Designing a minibinder against a Polyporaceae DUF6593 domain-containing protein

Target, the DUF6593 domain-containing protein from Polyporaceae (possibly a single domain of it): MSLNVSFTSDDLLNSTVINDSTGQTLFYISTPFRFGTQVSTIRDADKNLVASYEHRWGKDRVTFHGETRNVSQWLPKRSWLSNNRVLYVQNGRSYVWKPNRFNSSYKVLDTQTDTIAARTHHRSFGFLSKRRVGIDVHEELVPYLDALILAFMICECDRRVSATASRNAATTSPLASPPTSPVIVVTPSV

Starting binder: DDLESIAISNNSPMTREQFEENLRKSIEAGEISPANGARLRSYFLRYKAMYDAYEAAESGEPPAQ

In silico complex, binder last:
Amino acid sequence: MSLNVSFTSDDLLNSTVINDSTGQTLFYISTPFRFGTQVSTIRDADKNLVASYEHRWGKDRVTFHGETRNVSQWLPKRSWLSNNRVLYVQNGRSYVWKPNRFNSSYKVLDTQTDTIAARTHHRSFGFLSKRRVGIDVHEELVPYLDALILAFMICECDRRVSATASRNAATTSPLASPPTSPVIVVTPSV
Amino acid sequence: DDLESIAISNNSPMTREQFEENLRKSIEAGEISPANGARLRSYFLRYKAMYDAYEAAESGEPPAQ
Repeated sequence: MSLNVSFTSDDLLNSTVINDSTGQTLFYISTPFRFGTQVSTIRDADKNLVASYEHRWGKDRVTFHGETRNVSQWLPKRSWLSNNRVLYVQNGRSYVWKPNRFNSSYKVLDTQTDTIAARTHHRSFGFLSKRRVGIDVHEELVPYLDALILAFMICECDRRVSATASRNAATTSPLASPPTSPVIVVTPSV
Repeated sequence: DDLESIAISNNSPMTREQFEENLRKSIEAGEISPANGARLRSYFLRYKAMYDAYEAAESGEPPAQ
């Protein structure tokens, strides 16, 4: 049995995660604006804290169910020459996050079988359908939805940091930052 | 460019010494060519300088000119 979830905002750091089939709220994601280290929180439907993500530019930390780890430990890259991150779940199973080269979506693949266990979607305004940012989650990953949401946030922040850094380097000035949305400010200011 | 993205993602968690050791090992293992390794180093050094300037600004240090 698969589960489709969507985000109420394109800003994943300030959004509500809903079950598309039922309209039920599953998680609240909040990142209050502030100078310095930004902290994103994920809370369940009862507002209990599930995870937090401290944006520290390369030294990011997550707290997941009360345990704090560096992002490099919680969602390690496949190798230092790869941008693909791996989510490890109980029972030794692992899932690699592979970005689509042409948009901001990801396929989440079982590393042993190469089968898709989840797939993210970017916002779509197609003629016959309008689609929010979301995740189609296959049955095997449904029990780990909270981890999947956190992993998606981490991967999306990676993408945004890389885009900002490339843009700034193209101007040849380390101090020339474009005026950016709160999302950009949150990501580089970790 | 994949090499540029890889350099960006490594600029903060690696010291220069860690980067050079990882690069040496990867060239010896054939995981990256020496030519692409040199390109990766160029990106790494550029983005490391940007990261260091950013970190100094966050700590309250005056930005570099």

The structures and effects on binding described here all came from computation, not from experiment.

Variant 1. The model indicated that D52L left the interface about as strong as in the starting design, which was the current lead. Neither the aspartate nor the leucine at this position in the binder's third helix made steady contact with the target, so trading a charge for a hydrocarbon side chain apparently mattered little. The mutation was set aside.

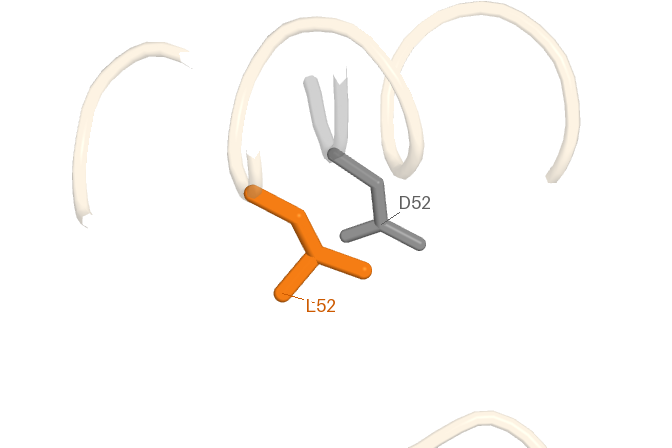
D52L, with no target residue near enough to draw; close-ups show the old side chain in gray, the new one in orange and target residues in blue. Throughout, dashed lines are the polar contacts of just the one model drawn; the description keeps to bonds found in a majority of the models.

Variant 2. The Y47N variant was predicted to bind less tightly than the current lead. In the third helix, Y47 had rested against the target's helical A165. Asparagine only grazed the target's A169 and T171, and the binder shifted. A broad ring can cover the small nonpolar surface of an alanine, which a short polar amide probably could not. Y47 was retained.

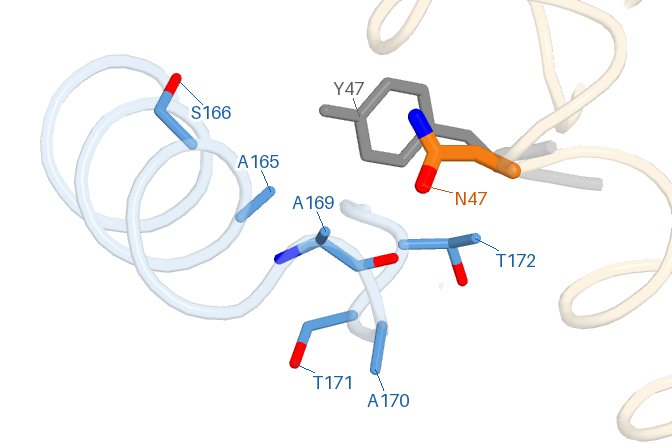
Y47N beside the target's A165, S166, A169 and neighboring residues.

Variant 3. Once S26G was introduced, the binder became a much weaker one by prediction. S26, in the second helix, had formed a hydrogen bond with W80, a loop residue of the target, and the variant could no longer be placed with confidence. Glycine has no hydroxyl and also tends to loosen helices, so either effect may have contributed. The serine stayed.

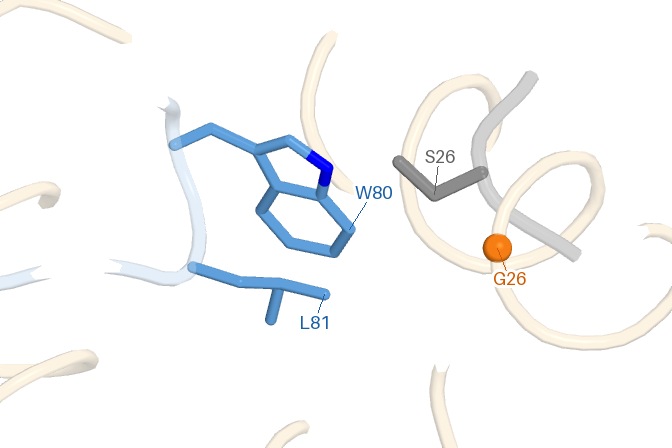
S26G with the target's W80 and L81.

Variant 4. F19V with L40D gave a far worse predicted binder. F19 in the second helix and L40 in the third had both pressed against the target's W80, and without them no reliable binding arrangement emerged. Valine offers less surface than phenylalanine, and aspartate is costly to bury beside a nonpolar ring. Either could have spoiled the pocket around W80, and both were discarded.

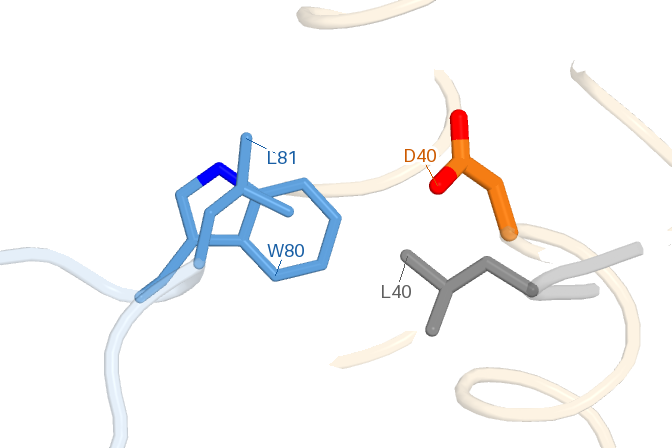
L40D near the target's W80 and L81, with the variant overlaid on the earlier design's pose.

Variant 5. According to the model, E4M with F19Y weakened the interface. In the first helix, E4 had brushed the target's S166, whereas methionine lay against the target's A165. Tyrosine at 19 still met the target's W80, but the binder moved. The added hydroxyl may have fitted poorly, though the contacts did not explain the loss or single out either mutation. Neither was kept.

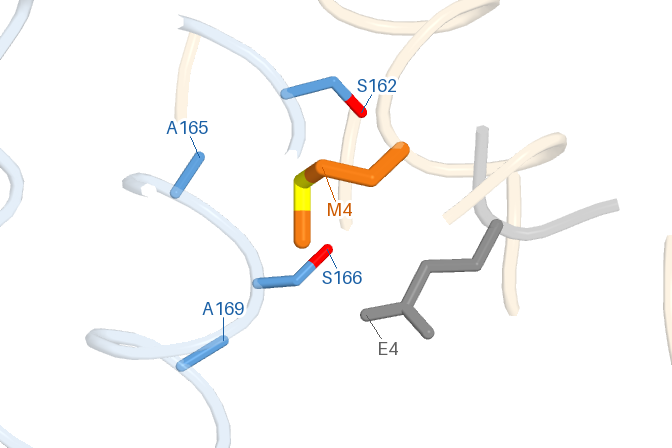
E4M with the target's S162, A165, S166 and A169.

Variant 6. The M50A variant was expected to bind about as tightly as the current lead. M50, in the third helix, had no consistent partner on the target, while alanine touched the target's P174 and L175. The long side chain therefore seemed dispensable here, and the new contacts brought no evident benefit. The lead was unchanged.

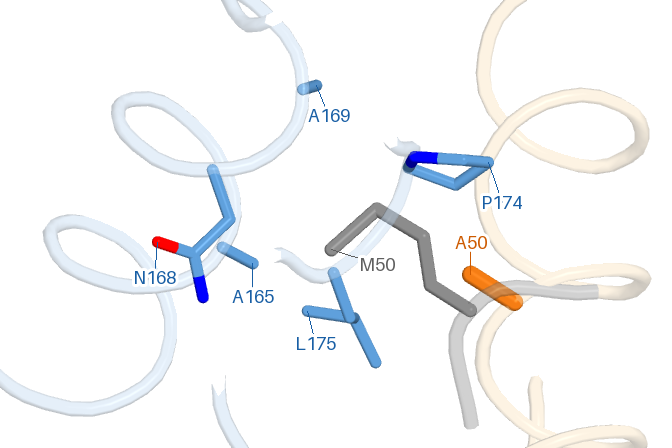
M50A among the target's A165, N168, A169, P174 and L175.

Variant 7. With E55G in place, the binder became weaker in the prediction. E55, in the third helix, had formed a salt bridge with K59 in a loop of the target, and glycine made no lasting contact. Losing that pairing of opposite charges was the likely cost, perhaps along with some helix stability. E55 was retained.

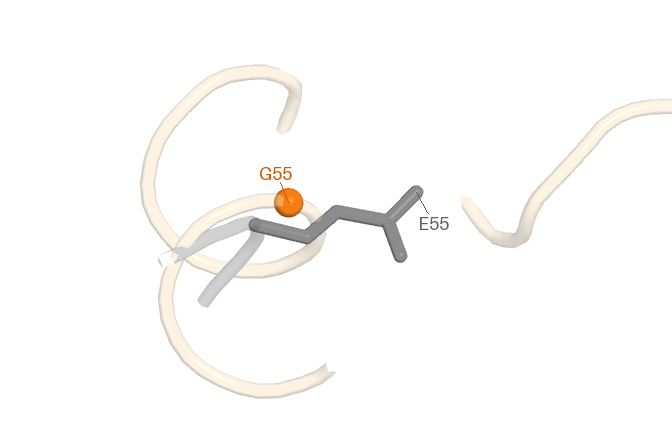
E55G, with the old binder overlaid on the new pose and no target residue close enough to draw.

Variant 8. N22H with E31R made for much worse predicted binding. N22, in the second helix, had lain against the target's W80, and E31, in a binder loop, had only skimmed the target's L81. The variant had no dependable position on the target. Histidine may have crowded the tryptophan, but the charge reversal at 31 could also have been responsible. Both mutations were dropped.

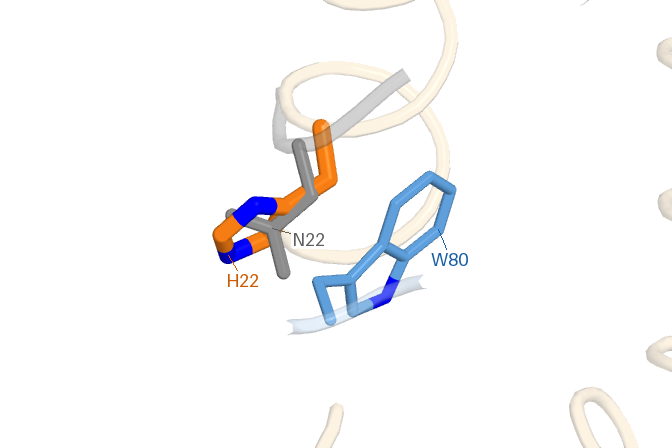
N22H next to the target's W80.

Variant 9. The model suggested that R46I with Y54N weakened the interface. Both sites lay in the third helix, where R46 had just reached the target's A169 and Y54 had leaned on the target's loop residue W57. Neither replacement held a contact, and the binder shifted. Losing the ring against W57 was a plausible cause, although it was not tested alone. The pair was not kept.

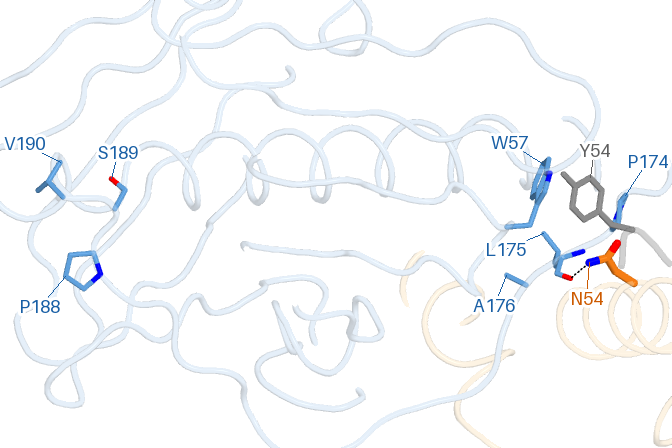
Y54N with the target's W57 and nearby residues, including P174, L175 and A176.

Variant 10. The variant carrying N11A and D52L was predicted to bind more tightly than the current lead. N11, in the first helix, had grazed the target's W57. Neither new side chain made steady contact, and the binder's S12 lost its contact with the target's G58, so the contacts did not explain the gain. D52L alone had been neutral, which pointed to N11A or to the combination, possibly because alanine favors a helix more than asparagine does. This variant became the current lead.

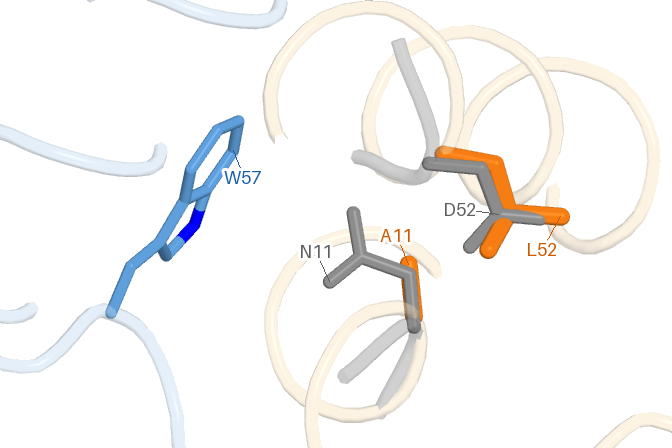
N11A and D52L, with the target's W57.

Variant 11. Once K48R was added, the binder became a tighter one by prediction. This third-helix position kept its positive charge and had no steady target partner before or after. The binder's S12 even lost its packing against the target's W57 and its hydrogen bond to that residue's backbone. The contacts offered no reason for the improvement, but K48R joined N11A and D52L in the current lead.

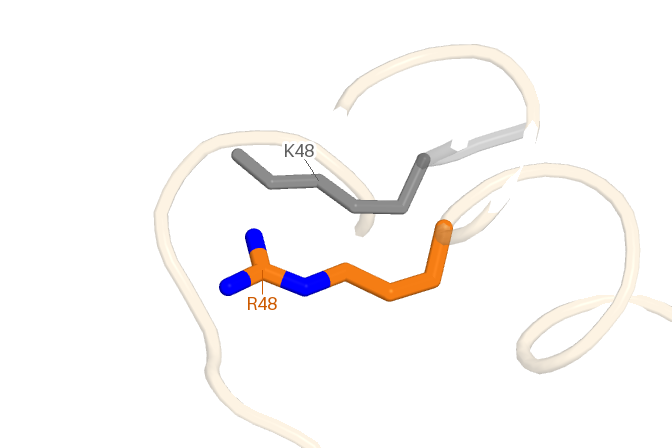
K48R, with no target residue close enough to draw.

Variant 12. Y47F with Y54H brought no real change in predicted binding. Y47 had by now spanned the target's A165, S166 and A169, while phenylalanine kept only A165. Histidine at 54 still lay against the target's W57. Elsewhere, the binder's E58 gained a salt bridge with the target's R56, and the binder's M50 lost contact with A169. Set beside the asparagine variants, this suggested that a ring mattered more than the tyrosine hydroxyl at these sites, though gains and losses may have canceled. The lead stood.

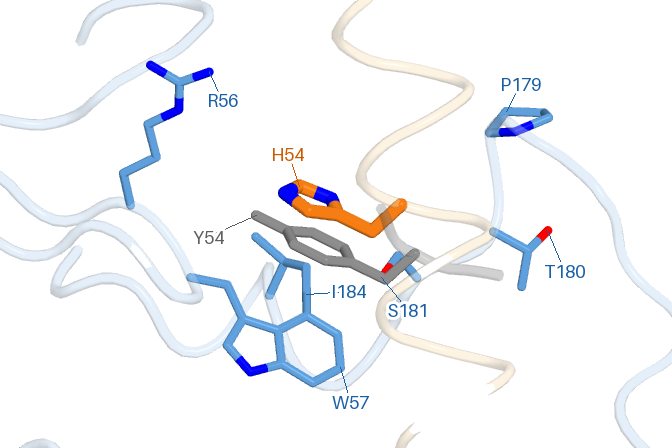
Y54H with the target's R56, W57 and other nearby residues.

Variant 13. In the model, E4T with S26Q greatly weakened the interface. E4 had been hydrogen-bonded to the target's S166, which threonine hardly reached. Glutamine at 26 pressed on the target's W80 and L81 but lacked the serine's hydrogen bond to W80. The binder shifted, and its Y47 lost the target's A169, although its N10 gained packing on W80 and its Y54 a hydrogen bond to the target's W57 backbone. Together with S26G, this suggested a need for a small hydrogen-bonding side chain at 26, but E4T may have shared the blame. Neither mutation was kept.

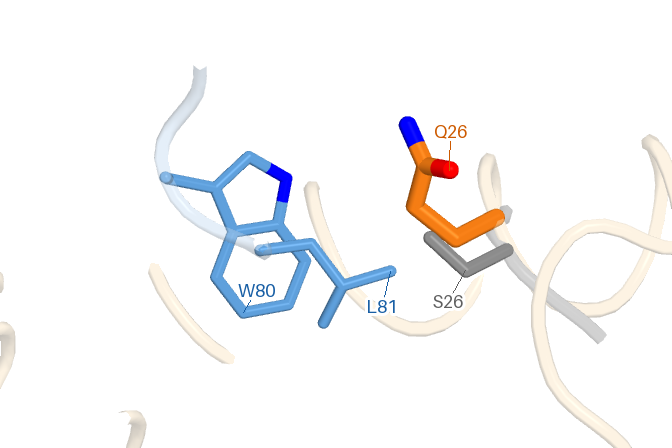
S26Q with the target's W80 and L81.

Variant 14. The variant carrying I6F and I32F was expected to bind far less tightly than the current lead. I6 in the first helix and I32 in a loop had both nestled against the target's L81, and the variant yielded no trustworthy complex. Phenylalanine is also hydrophobic, so the problem was probably bulk or shape at one site or both. The isoleucines stayed.

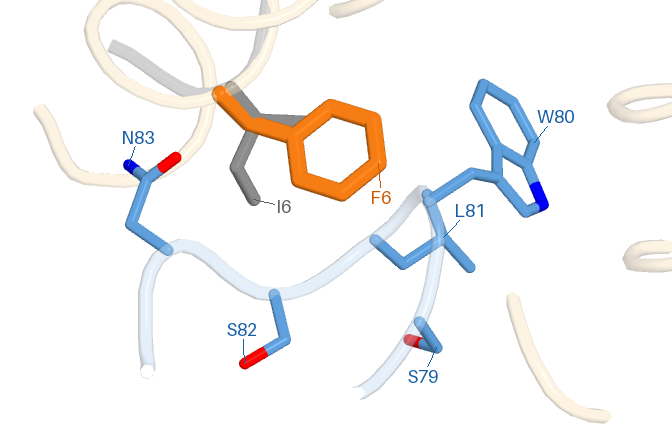
I6F near the target's S79 to N83, with the variant overlaid on the earlier design's pose.

Variant 15. Introducing E55F made the binder weaker in the prediction. The salt bridge to the target's K59 gave way to a glancing contact with the target's W57, the binder moved, and its E4 lost the hydrogen bond to the target's S166. Since both glycine and a large ring had fallen short, the negative charge seemed to be what counted. E55 again stayed.

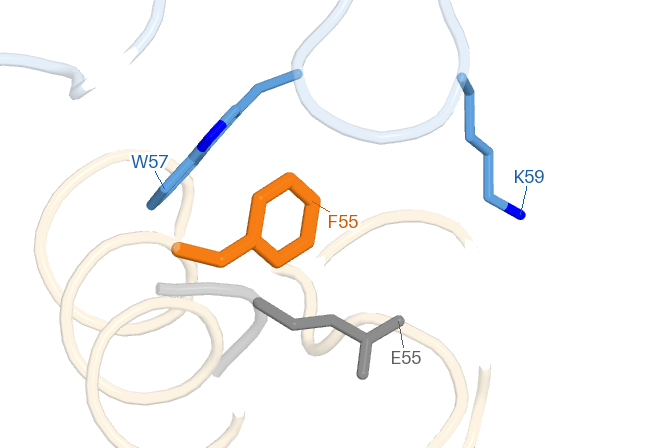
E55F with the target's W57 and K59.

Variant 16. P13Q gave a better predicted binder. At the end of the first helix, proline had made no steady contact, whereas glutamine formed a hydrogen bond to the backbone of the target's G58. The binder's N10 and S26 gained packing on the target's W80, and its S12 on the target's W57, while its S9 lost a hydrogen bond to the target's N83. The gain could have come from the new bond or from lifting proline's constraint on the backbone. P13Q entered the current lead.

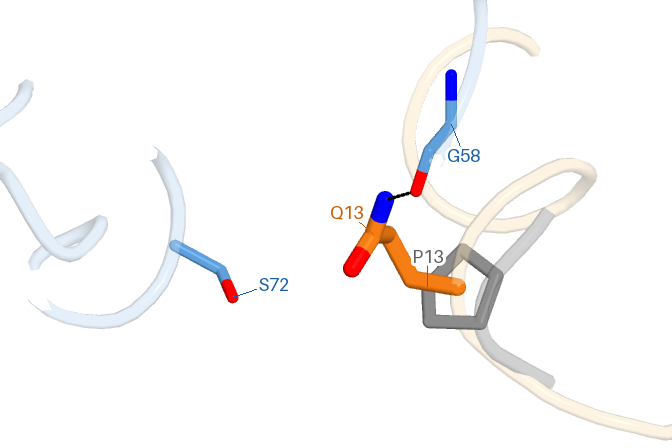
P13Q with the target's G58 and S72.

Variant 17. The model indicated that D2Y left the interface about as strong as before. Near the start of the first helix, aspartate had only brushed the target's N83, while tyrosine formed a hydrogen bond to the backbone of the target's L81. A bond at the fringe may gain little over bonding to water. The mutation was not carried forward.

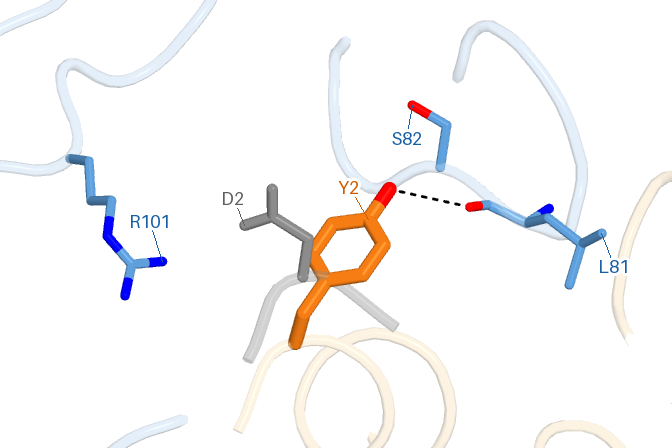
D2Y with the target's L81, S82 and R101.

Variant 18. The Q13S variant was predicted to bind about as tightly as the current lead. Serine lost the hydrogen bond to the target's G58, and the binder's N10 lost its bond to the target's W80 backbone. The apparent lack of a penalty suggested that P13Q had helped mainly by removing proline. Q13 was retained.

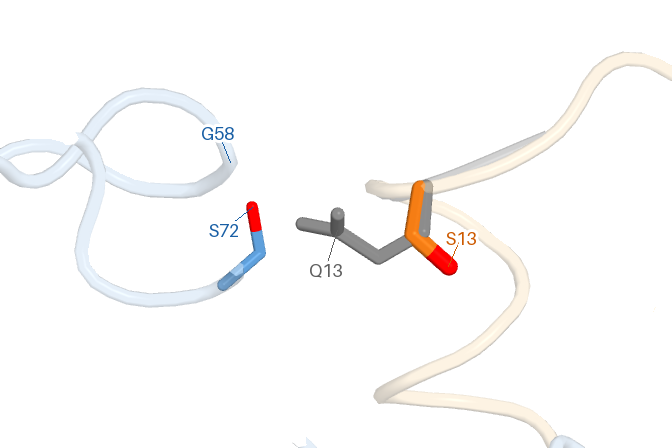
Q13S with the target's G58 and S72.

The best design overall was variant 16, which carried N11A, P13Q, K48R and D52L. It had a confidently modelled interface and was predicted to bind far better than the starting design.

Final binder: DDLESIAISNASQMTREQFEENLRKSIEAGEISPANGARLRSYFLRYRAMYLAYEAAESGEPPAQ

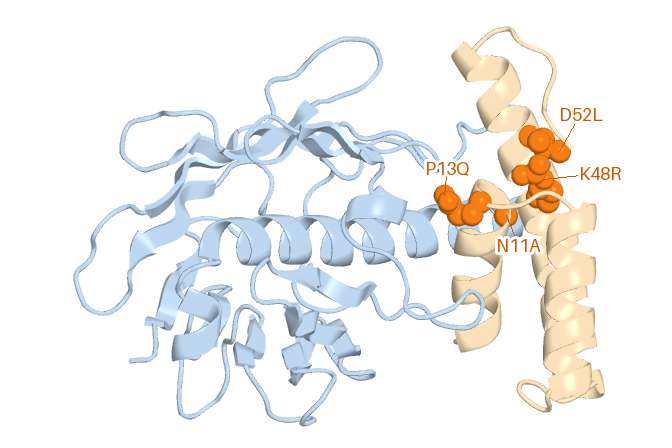
The whole final complex, with the target in pale blue, the binder in pale orange and the side chains that differ from the start as orange spheres.

Above all, the predictions favored a close fit around the target's W80 and L81. On the binder, hydrophobic M14, F19, L23 and L40 surrounded W80, along with polar N10, N22 and the small, hydrogen-bonding S26. Aliphatic I6 and I32 held L81, and S9 bonded to the target's nearby K77. Every large loss involved a mutation around W80 or L81, though most came in pairs, so the predictions argued against adding bulk or charge there, or trimming side chains away.

Along the target's helix from S162 to A169, the predictions favored a ring at binder position 47, supported by I8, R46, M50 and the hydrogen bond from E4. At the target's R56 to K59 loop, they favored rings at binder positions 51 (never varied) and 54 against W57, and an acidic residue at 55, which in the final design paired with both R56 and K59. Short polar replacements for the rings at 47 and 54, loss of the charge at 55 and proline at 13 appeared best avoided. The favored A11, R48 and L52 made no steady target contact, so any benefit from them was probably indirect.